# Reading mutations at a minibinder interface with an NMCC_0638 family protein

The target was an NMCC_0638 family (lipo)protein from Luteimonas dalianensis, possibly just one domain of it.

Target sequence: MHKVISSGLLSIALSLSAQAGQLDSFTDLFARTCMQHFYSQDQLRGELAAHQELAGQEASFFLGGLEGTAWLVEHNNSRFVVSLRQDGMCAVFAQTASATDVQRNFIATVGDAPEPLIAVQRQNNGPASGSTRTVSYAWTREQDPSELLFTLTTSEDPASPVQAMASLGAVAK

Starting 75-residue minibinder: RRAWEFIFGDDDSEEGRRRREENRQRLLDFLSDASGASPLGISVVSREERERDVEQRPSRALNDNNIMNRVLGLQ

Co-folded model of the target and the binder:
């Protein structure tokens, strides 16, 4: 077997990266962490194990004061925090993000649910909070007591220390 | 590319499709279960708790907190 075949495998890997690159880096990371490992917190922790865990006040900030783990993650030459609360709520935070790109890609990602669930927009709190916008979608079914909620908050204020944050969790209806 | 492929997996092999269906069914079972027992390891939060978290998000995004700059920014 010649080493050229190994170079072909690298080309395949680049093609997979190009397919994932249709999403901005923030939404891509959210999909690859919070969404992809929704079914196993252990798998998510395993994927993030090589990344620096935050401690003390820094971890608490991204966890909202609740128990869990937060990681500093470099993805596509940008820095993010991924947080996983002990209750399973998962979030991604970005200092720099294109609010327009993130909003479009987030909605395209979570705005369509697998049958029999439907995707319902729960919140769209635009300019009422100044330069921030919050949009959320639930994957829901009428008879269920719970739903899966995806929430995105973006900021267009260049002075904001966080320009995008997204979360995924289960919520009582 | 369908959005749920991220949460249920995007492997189009027979095994991948079977696992997607299993994960979809696990989600449906979880969301329908009023007992609070979670086969996914995820707890259901109250609507009040979730609304409180959502109301605080603009403040977290706009907070002039050196923590965010140290962790995400130029540090």
């Amino acid at each position: 077997m010649h080493k050229v075949i190994s170079s072909g495998l690298l080309s395949i890997a680049l093609s997979l990266s190009a397919q994932a690159g249709q999403l901005d880096s923030f939404t891509d990371l959210f999909a690859r962490t919070c969404m992809q490992h929704f079914y196993s917190q252990d798998q998510l922790r395993g994927e993030l194990a090589a990344h620096q865990e935050l401690a003390g006040q820094e971890a608490s900030f991204f966890l909202g004061g609740l128990e869990g783990t937060a990681w500093l993650v470099e993805h596509n030459n940008s820095r993010f925090v991924v947080s996983l609360r002990q209750d399973g709520m998962c979030a991604v935070f970005a200092q720099t993000a294109s609010a327009t790109d993130v909003q479009r890609n987030f909605i395209a990602t979570v705005g369509d649910a697998p049958e029999p669930l439907i995707a319902v927009q729960r919140q769209n709190n635009g300019p009422a909070s100044g330069s921030t916008r919050t949009v959320s979608y639930a994957w829901t079914r009428e008879q269920d007591p719970s739903e899966l909620l995806f929430t995105l908050t973006t900021s267009e204020d260049p002075a904001s220390p966080v320009q995008a944050m997204a979360s995924l969790g289960a919520v009582a209806k | 590319r369908r959005a749920w492929e991220f949460i249920f997996g995007d492997d189009d092999s027979e095994e991948g499709r079977r696992r997607r269906e299993e994960n979809r069914q696990r989600l449906l079972d979880f969301l329908s279960d009023a007992s609070g027992a979670s086969p996914l390891g995820i707890s259901v939060v109250s609507r009040e708790e979730r609304e409180r978290d959502v109301e605080q998000r603009p403040s977290r995004a706009l907070n002039d907190n050196n923590i965010m700059n140290r962790v995400l920014g130029l540090q």

The binding site spread across the target's helices, strands and loops. Binder helices 1 and 2 lay against target Met35, Phe38, Tyr39 and the loop around Pro114. A binder loop ran along the target strand at Ala170 to Ala172, while helices 3 and 4 reached toward target Met165, Phe61 and Phe62.

All structures and binding effects here were computed, and only experiments could confirm them. Each round mutated the baseline, the best binder so far.

## Round 1: R60F and L72V

Binder Arg60, in helix 3, hydrogen-bonded to the backbone of target Phe61. Binder Leu72, in helix 4, rested on target Phe62, Phe80, Val81 and Gln95.

With R60F and L72V, predicted binding was weaker, and the baseline stayed. The variant had no reliable pose, so the cause was uncertain. Phenylalanine cannot make arginine's side-chain hydrogen bond, and valine reaches less far than leucine.

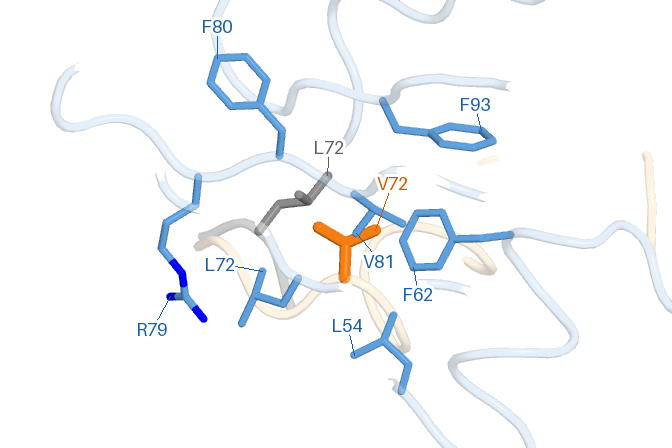
L72V near target Phe62, Phe80 and Val81, with the variant laid onto the earlier pose, the old side chain gray, the new one orange and target residues blue. Dashes in these pictures mark polar contacts in a single prediction; some don't hold up in repeat predictions, and the text doesn't count them.

## Round 2: I7A and N23A

Binder Ile7, in helix 1, touched target Met35, Phe38, Tyr39 and Trp139. In helix 2, Asn23 leaned on target Tyr39 and bonded to it through the backbone.

Trimming both to alanine left predicted binding about the same, and neither was kept. Ala7 retained target Met35 and added a backbone hydrogen bond with Gln36, while Ala23 still touched Tyr39. The new bond may have offset the lost packing.

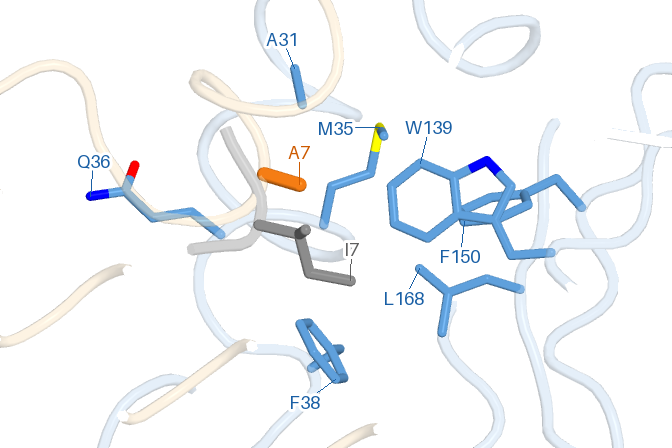
I7A beside target Met35, Gln36, Phe38 and Trp139.

## Round 3: L31F and R47N

Binder Leu31, in helix 2, nestled against target Leu117, Asp144, Ser146 and Glu147, sharing a backbone hydrogen bond with Ser146. Arg47, in helix 3, sat near the like charge of target Arg122.

The pair was computed to be unfavorable and was dropped. No dependable pose emerged. Removing a repulsion should help in principle, so the rigid ring at 31 may have fitted poorly, although neither mutation was tested alone.

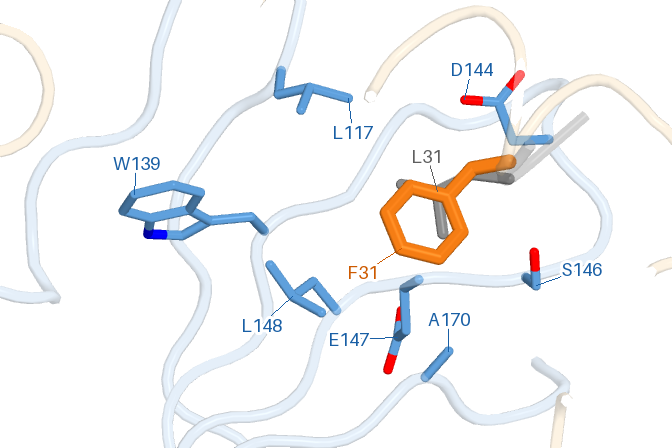
L31F among target Leu117, Asp144, Ser146 and Glu147.

## Round 4: V45I and R70L

Binder Val45, in a loop, formed backbone hydrogen bonds with target Ala170 and Ala172. Arg70, in helix 4, made a salt bridge with target Glu58.

The modelled interaction got much weaker, leaving the baseline in place. The complex could not be placed with confidence. Leucine cannot form the salt bridge, a plausible cost, though the extra bulk of Ile45 might also have disturbed the backbone pairing.

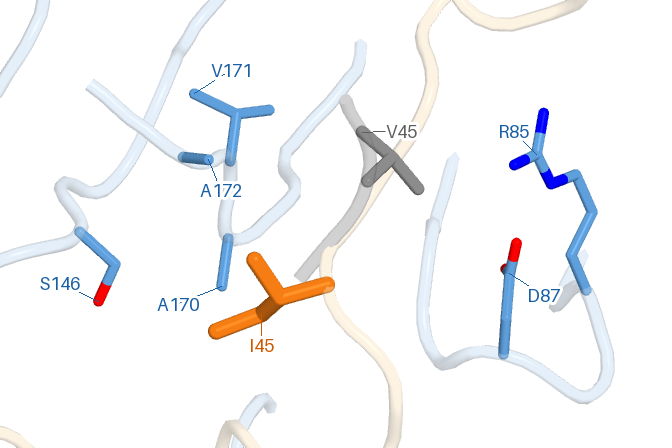
V45I near target Asp87, Ala170, Val171 and Ala172.

## Round 5: L31K and L40W

Binder Leu31 held its place by target Leu117 and Ser146, and loop residue Leu40 lay on target Tyr39.

Predicted binding was weaker with lysine and tryptophan there, so both were discarded. Again the pose was uncertain. Target Asp144 and Glu147 might seem to invite a lysine, but leucine's nonpolar shape may have mattered more, or Trp40 may have been too large.

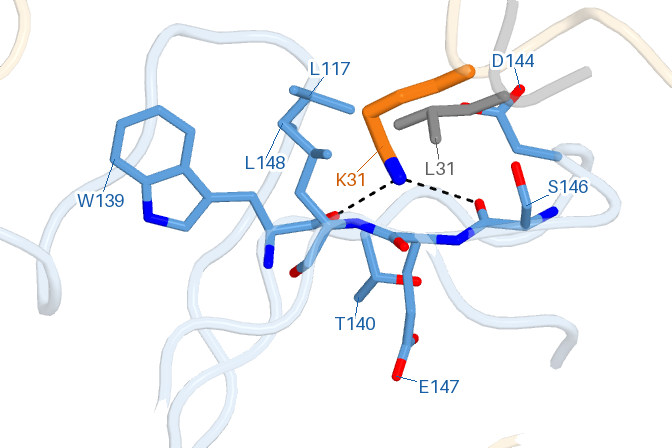
L31K beside target Leu117, Asp144 and Glu147.

## Round 6: N23R and R24L

In binder helix 2, Asn23 contacted target Tyr39, and Arg24 hydrogen-bonded to the backbone of target Glu115.

Together the mutations made the modelled interaction stronger, and they entered the baseline. Arg23 lay against target Tyr39, while Leu24 traded the hydrogen bond for contact with target Pro114. Arginine can stack on aromatic rings and leucine suits proline's nonpolar surface, so either could have contributed.

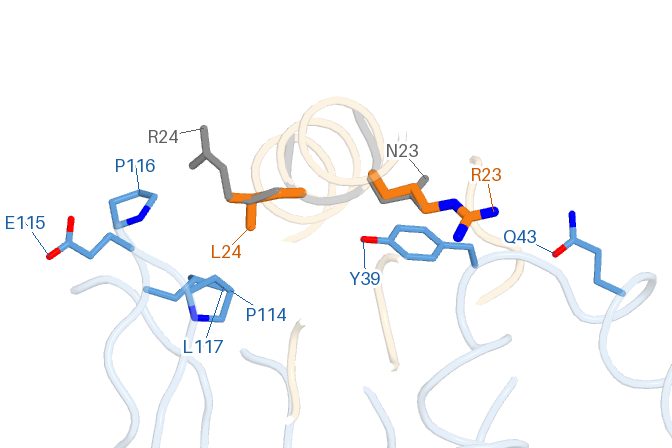
R24L and N23R near target Tyr39, Pro114 and Glu115.

## Round 7: R57Q and A61P

Binder Arg57, in helix 3, bonded to the backbone of target Phe62 and touched Phe93 and Met165. Binder Ala61 only grazed target Phe61, Pro161 and Val162.

Predicted binding was essentially unchanged, and the baseline stood. Gln57 kept only target Met165, and Pro61 found no lasting partner. The contacts did not explain why these losses cost so little.

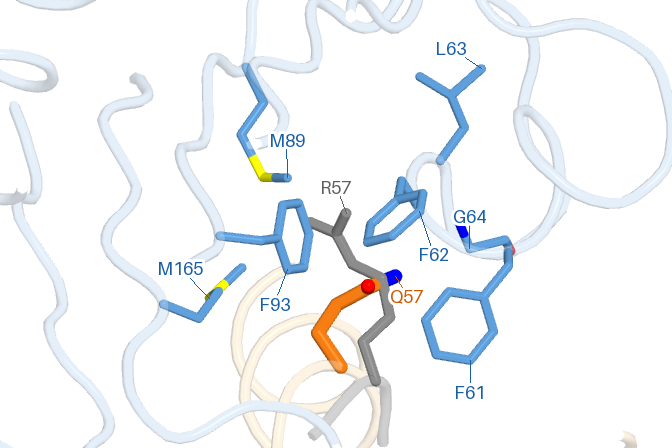
R57Q near target Phe62, Phe93 and Met165.

## Round 8: L62F and Q75V

Binder Leu62, in helix 3, touched target Pro161. The terminal Gln75 had no consistent target contact.

This combination was computed to be favorable and became the baseline. Binder Phe62 spread across target Thr132, Thr153 to Ser155 and Val162 to Met165, while Val75 stayed unengaged. The broad ring covering more target surface was the likelier explanation, although it was not isolated.

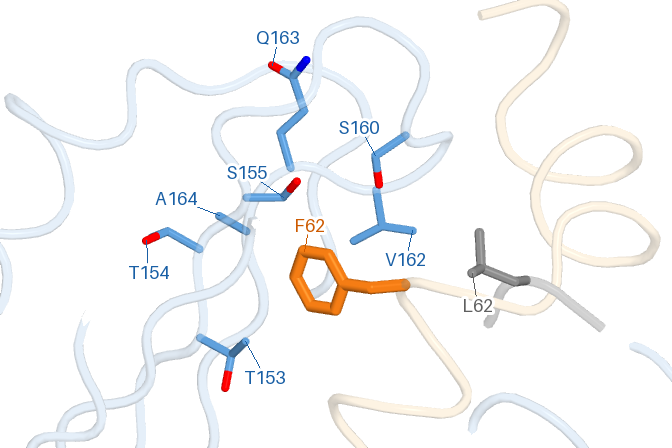
L62F by target Thr153, Ser155 and Val162, with the old binder laid onto the new pose.

## Round 9: R23D and I67V

Binder Arg23 lay on target Tyr39 and bonded to it through the backbone. Ile67, in helix 4, touched target Glu58 and Phe61.

The modelled interaction got weaker, and the mutations were set aside. Asp23 preserved the Tyr39 contacts, while Val67 exchanged target Glu58 for Phe62. Binder helix 1 also lost some packing. A negative charge at 23 or reduced bulk at 67 could have been responsible, but the contacts gave no clear answer.

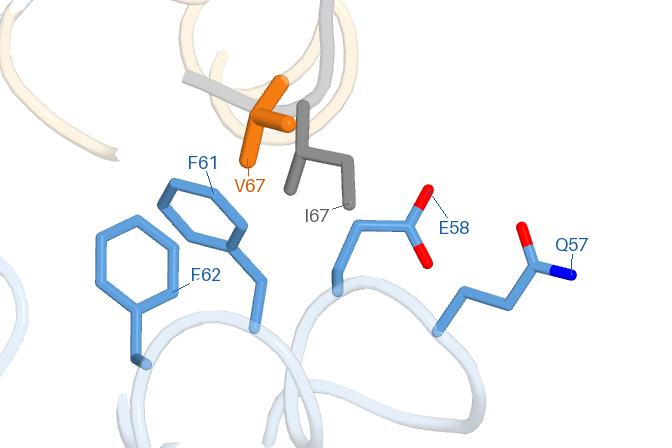
I67V beside target Glu58, Phe61 and Phe62.

## Round 10: L28I, F62D, R70H and L72G

Binder Leu28, in helix 2, touched target Pro116, Leu117 and Arg141, and binder Phe62 covered the patch around target Thr153. Arg70 paired with target Glu58, while binder Leu72 met target Arg79, Phe80 and Gln95.

Predicted binding was weaker for this set, and none was retained. Ile28 kept only target Pro116, Asp62 disengaged, and His70 merely brushed Glu58. Gly72 made a backbone hydrogen bond to target Gln52 in place of its packing. The loss of nonpolar contact and the salt bridge probably added up.

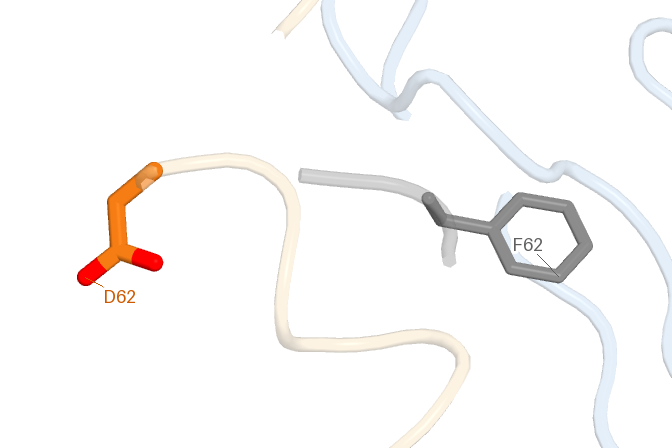
F62D with the old binder laid onto the new pose and no target residue near enough to draw.

## Round 11: A3L and E55D

Binder Ala3, in helix 1, sat against target Thr109. Glu55, in helix 3, made only glancing contact with target Gln123.

These mutations were computed to be unfavorable and went no further. Leu3 added target Gln19 and Ala108, and Asp55 remained marginal. However, binder Phe6 lost target Thr109 and Ile7 lost Phe38, suggesting that the larger side chain had nudged helix 1 aside.

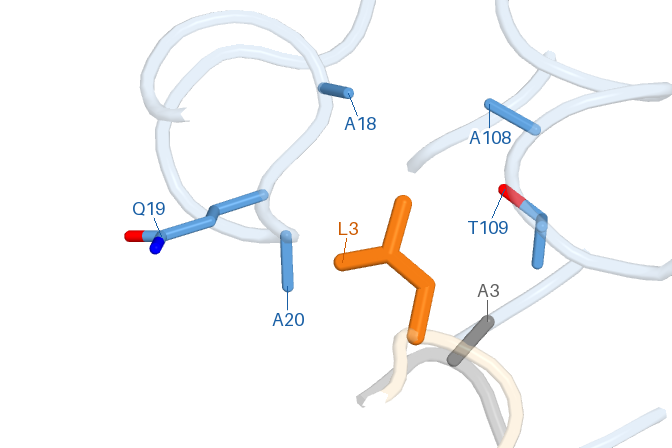
A3L near target Gln19, Ala108 and Thr109.

## Round 12: E55P and A61E

Binder Glu55 still skimmed target Gln123, and Ala61 now rested on target Phe93.

Predicted binding came out weaker, so the baseline held. Pro55 reached target Phe93, but Glu61 had no stable contact. A carboxylate probably suited that aromatic surface poorly, and proline may have strained the middle of helix 3.

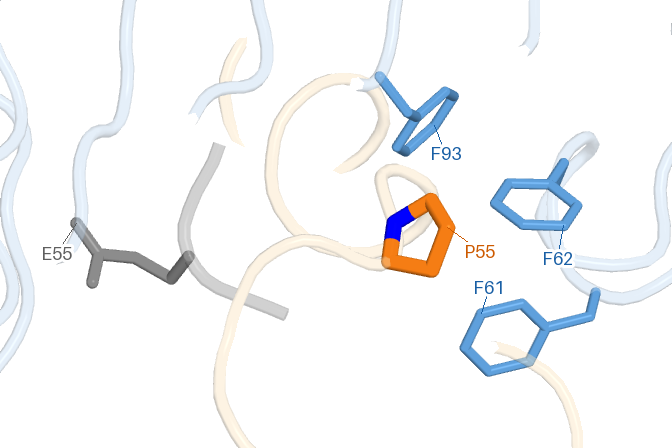
E55P near target Phe61, Phe62 and Phe93, with the old binder laid onto the new pose.

## Round 13: R47W and D64L

Binder Arg47 now hydrogen-bonded to the backbone of target Lys173. Asp64, in the loop after helix 3, touched target Phe61.

The pair was computed to be strongly unfavorable and was rejected. No trustworthy pose was obtained. Both mutations put bulky hydrophobic groups in place of charged ones, perhaps disrupting a hydrogen bond at 47 or the loop's shape at 64.

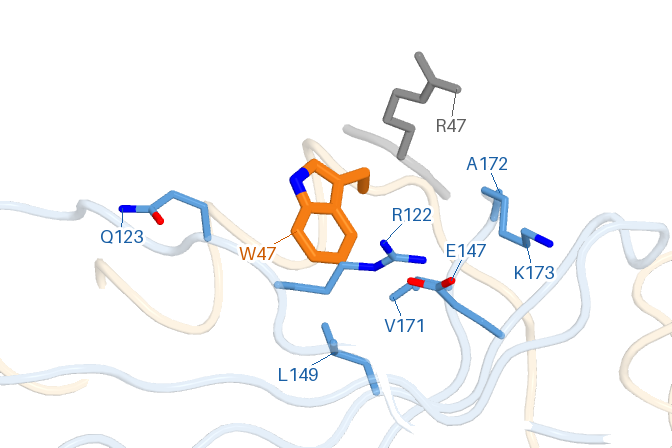
R47W near target Arg122, Glu147 and Lys173.

## Round 14: A3L and F62T

Binder Ala3 contacted target Thr109, and binder Phe62 lay across the strands bearing target Thr153 and Met165.

The modelled interaction got weaker, and the baseline was retained. Leu3 touched target Ala108 instead of Thr109, while Thr62 lost steady contact, as Asp62 had. Small polar residues apparently could not replace the ring, though A3L may have shared the cost.

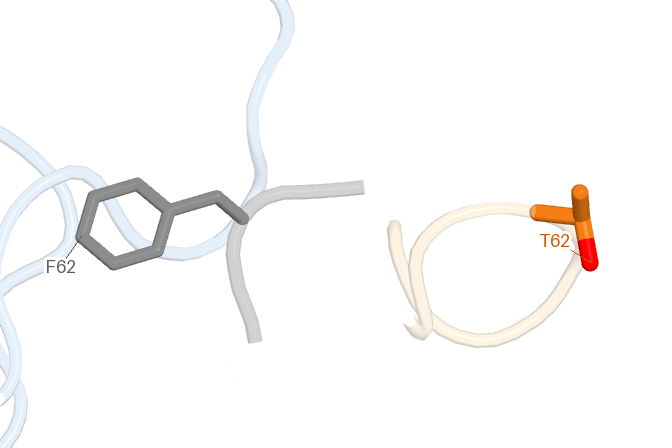
F62T with the old binder laid onto the new pose, too far from any target residue for one to be drawn.

## Round 15: R57Q and P58Y

In binder helix 3, Arg57 touched target Met165 and Pro58 touched target Thr153.

Predicted binding was stronger, and both mutations were carried forward. Gln57 bonded to the backbone of target Phe62 and contacted Phe93 and Met165. Tyr58 covered target Thr132, Thr153, Val162 and Met165 and hydrogen-bonded to the Val162 backbone. Because R57Q had been part of a neutral pair in round 7, tyrosine's ring and hydroxyl were the likelier source, although the baseline and partner mutation differed.

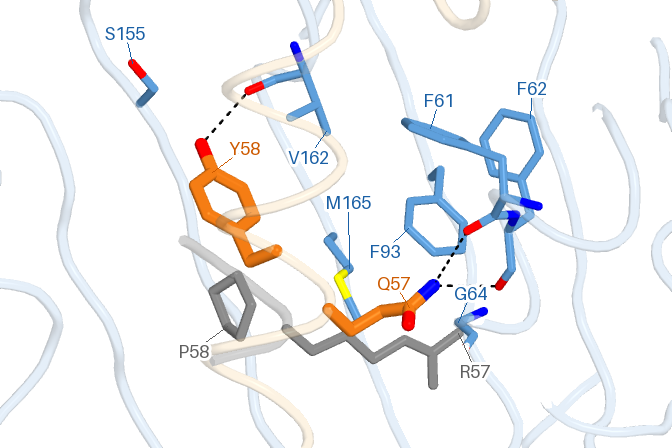
R57Q and P58Y among target Phe62, Phe93, Val162 and Met165.

## Round 16: A61P, D64N, G73R and L74S

Binder Ala61 touched target Phe61 and Val162, and Asp64 also met target Phe61. In helix 4, Gly73 and Leu74 only grazed target Gln95 and Arg79, respectively.

The modelled interaction got stronger, and all four joined the baseline. Pro61 fitted among target Phe61, Phe62, Phe93 and Val162, and Asn64 kept target Phe61. Arg73 barely reached target Arg79, while Ser74 hydrogen-bonded to Gln52. Proline's ring suits an aromatic cluster, and the changes since round 7 may have brought it within reach, but no single mutation could be credited.

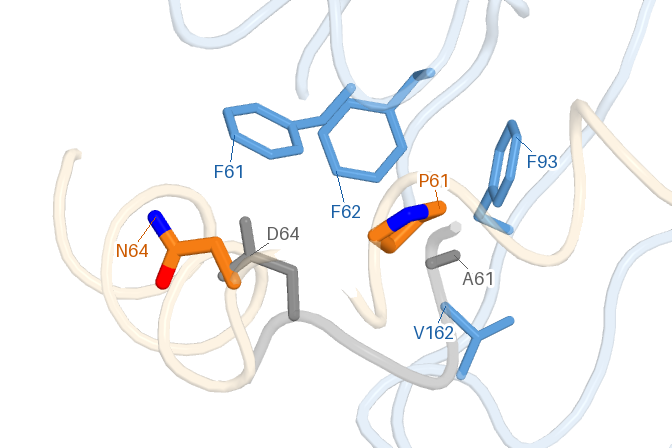
A61P and D64N beside target Phe61, Phe62, Phe93 and Val162.

## The resulting design

The best design combined N23R, R24L, R57Q, P58Y, A61P, L62F, D64N, G73R, L74S and Q75V. Its predicted binding was much stronger than the starting binder's, with a confidently modelled interface.

Final sequence: RRAWEFIFGDDDSEEGRRRREERLQRLLDFLSDASGASPLGISVVSREERERDVEQQYSRPFNNNNIMNRVLRSV

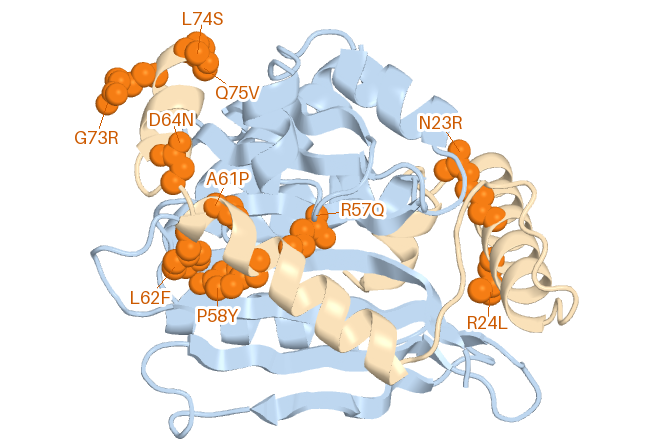
The whole final complex, with the target pale blue, the binder pale orange and side chains that differ from the start as orange spheres.

## What this target wants from a binder

The predictions favored rings on binder helix 3. Tyr58 covered target Thr153, Val162 and Met165, and Pro61 sat among target Phe61, Phe62 and Phe93, with Gln57 supplying hydrogen bonds alongside. Phenylalanine was favored at binder position 62, although it ended up against target Ser160 and Pro161, with Tyr58 on its earlier patch.

Elsewhere, the models favored Arg23 against target Tyr39 and leucines at binder positions 24, 28 and 31 along target Pro114 to Leu117. They retained a small Ala3, Trp4 against target Trp139, Val45's backbone pairing with target Ala172, and Ile67 and Leu72 on helix 4.

Variants with small polar residues at binder position 62, glutamate at 61, leucine at 3 or 64, or replacements for Leu31, Arg47, Arg70 or Leu72 all had weaker predicted binding. Since mutations always came in groups, these are best treated as choices to avoid until tested singly.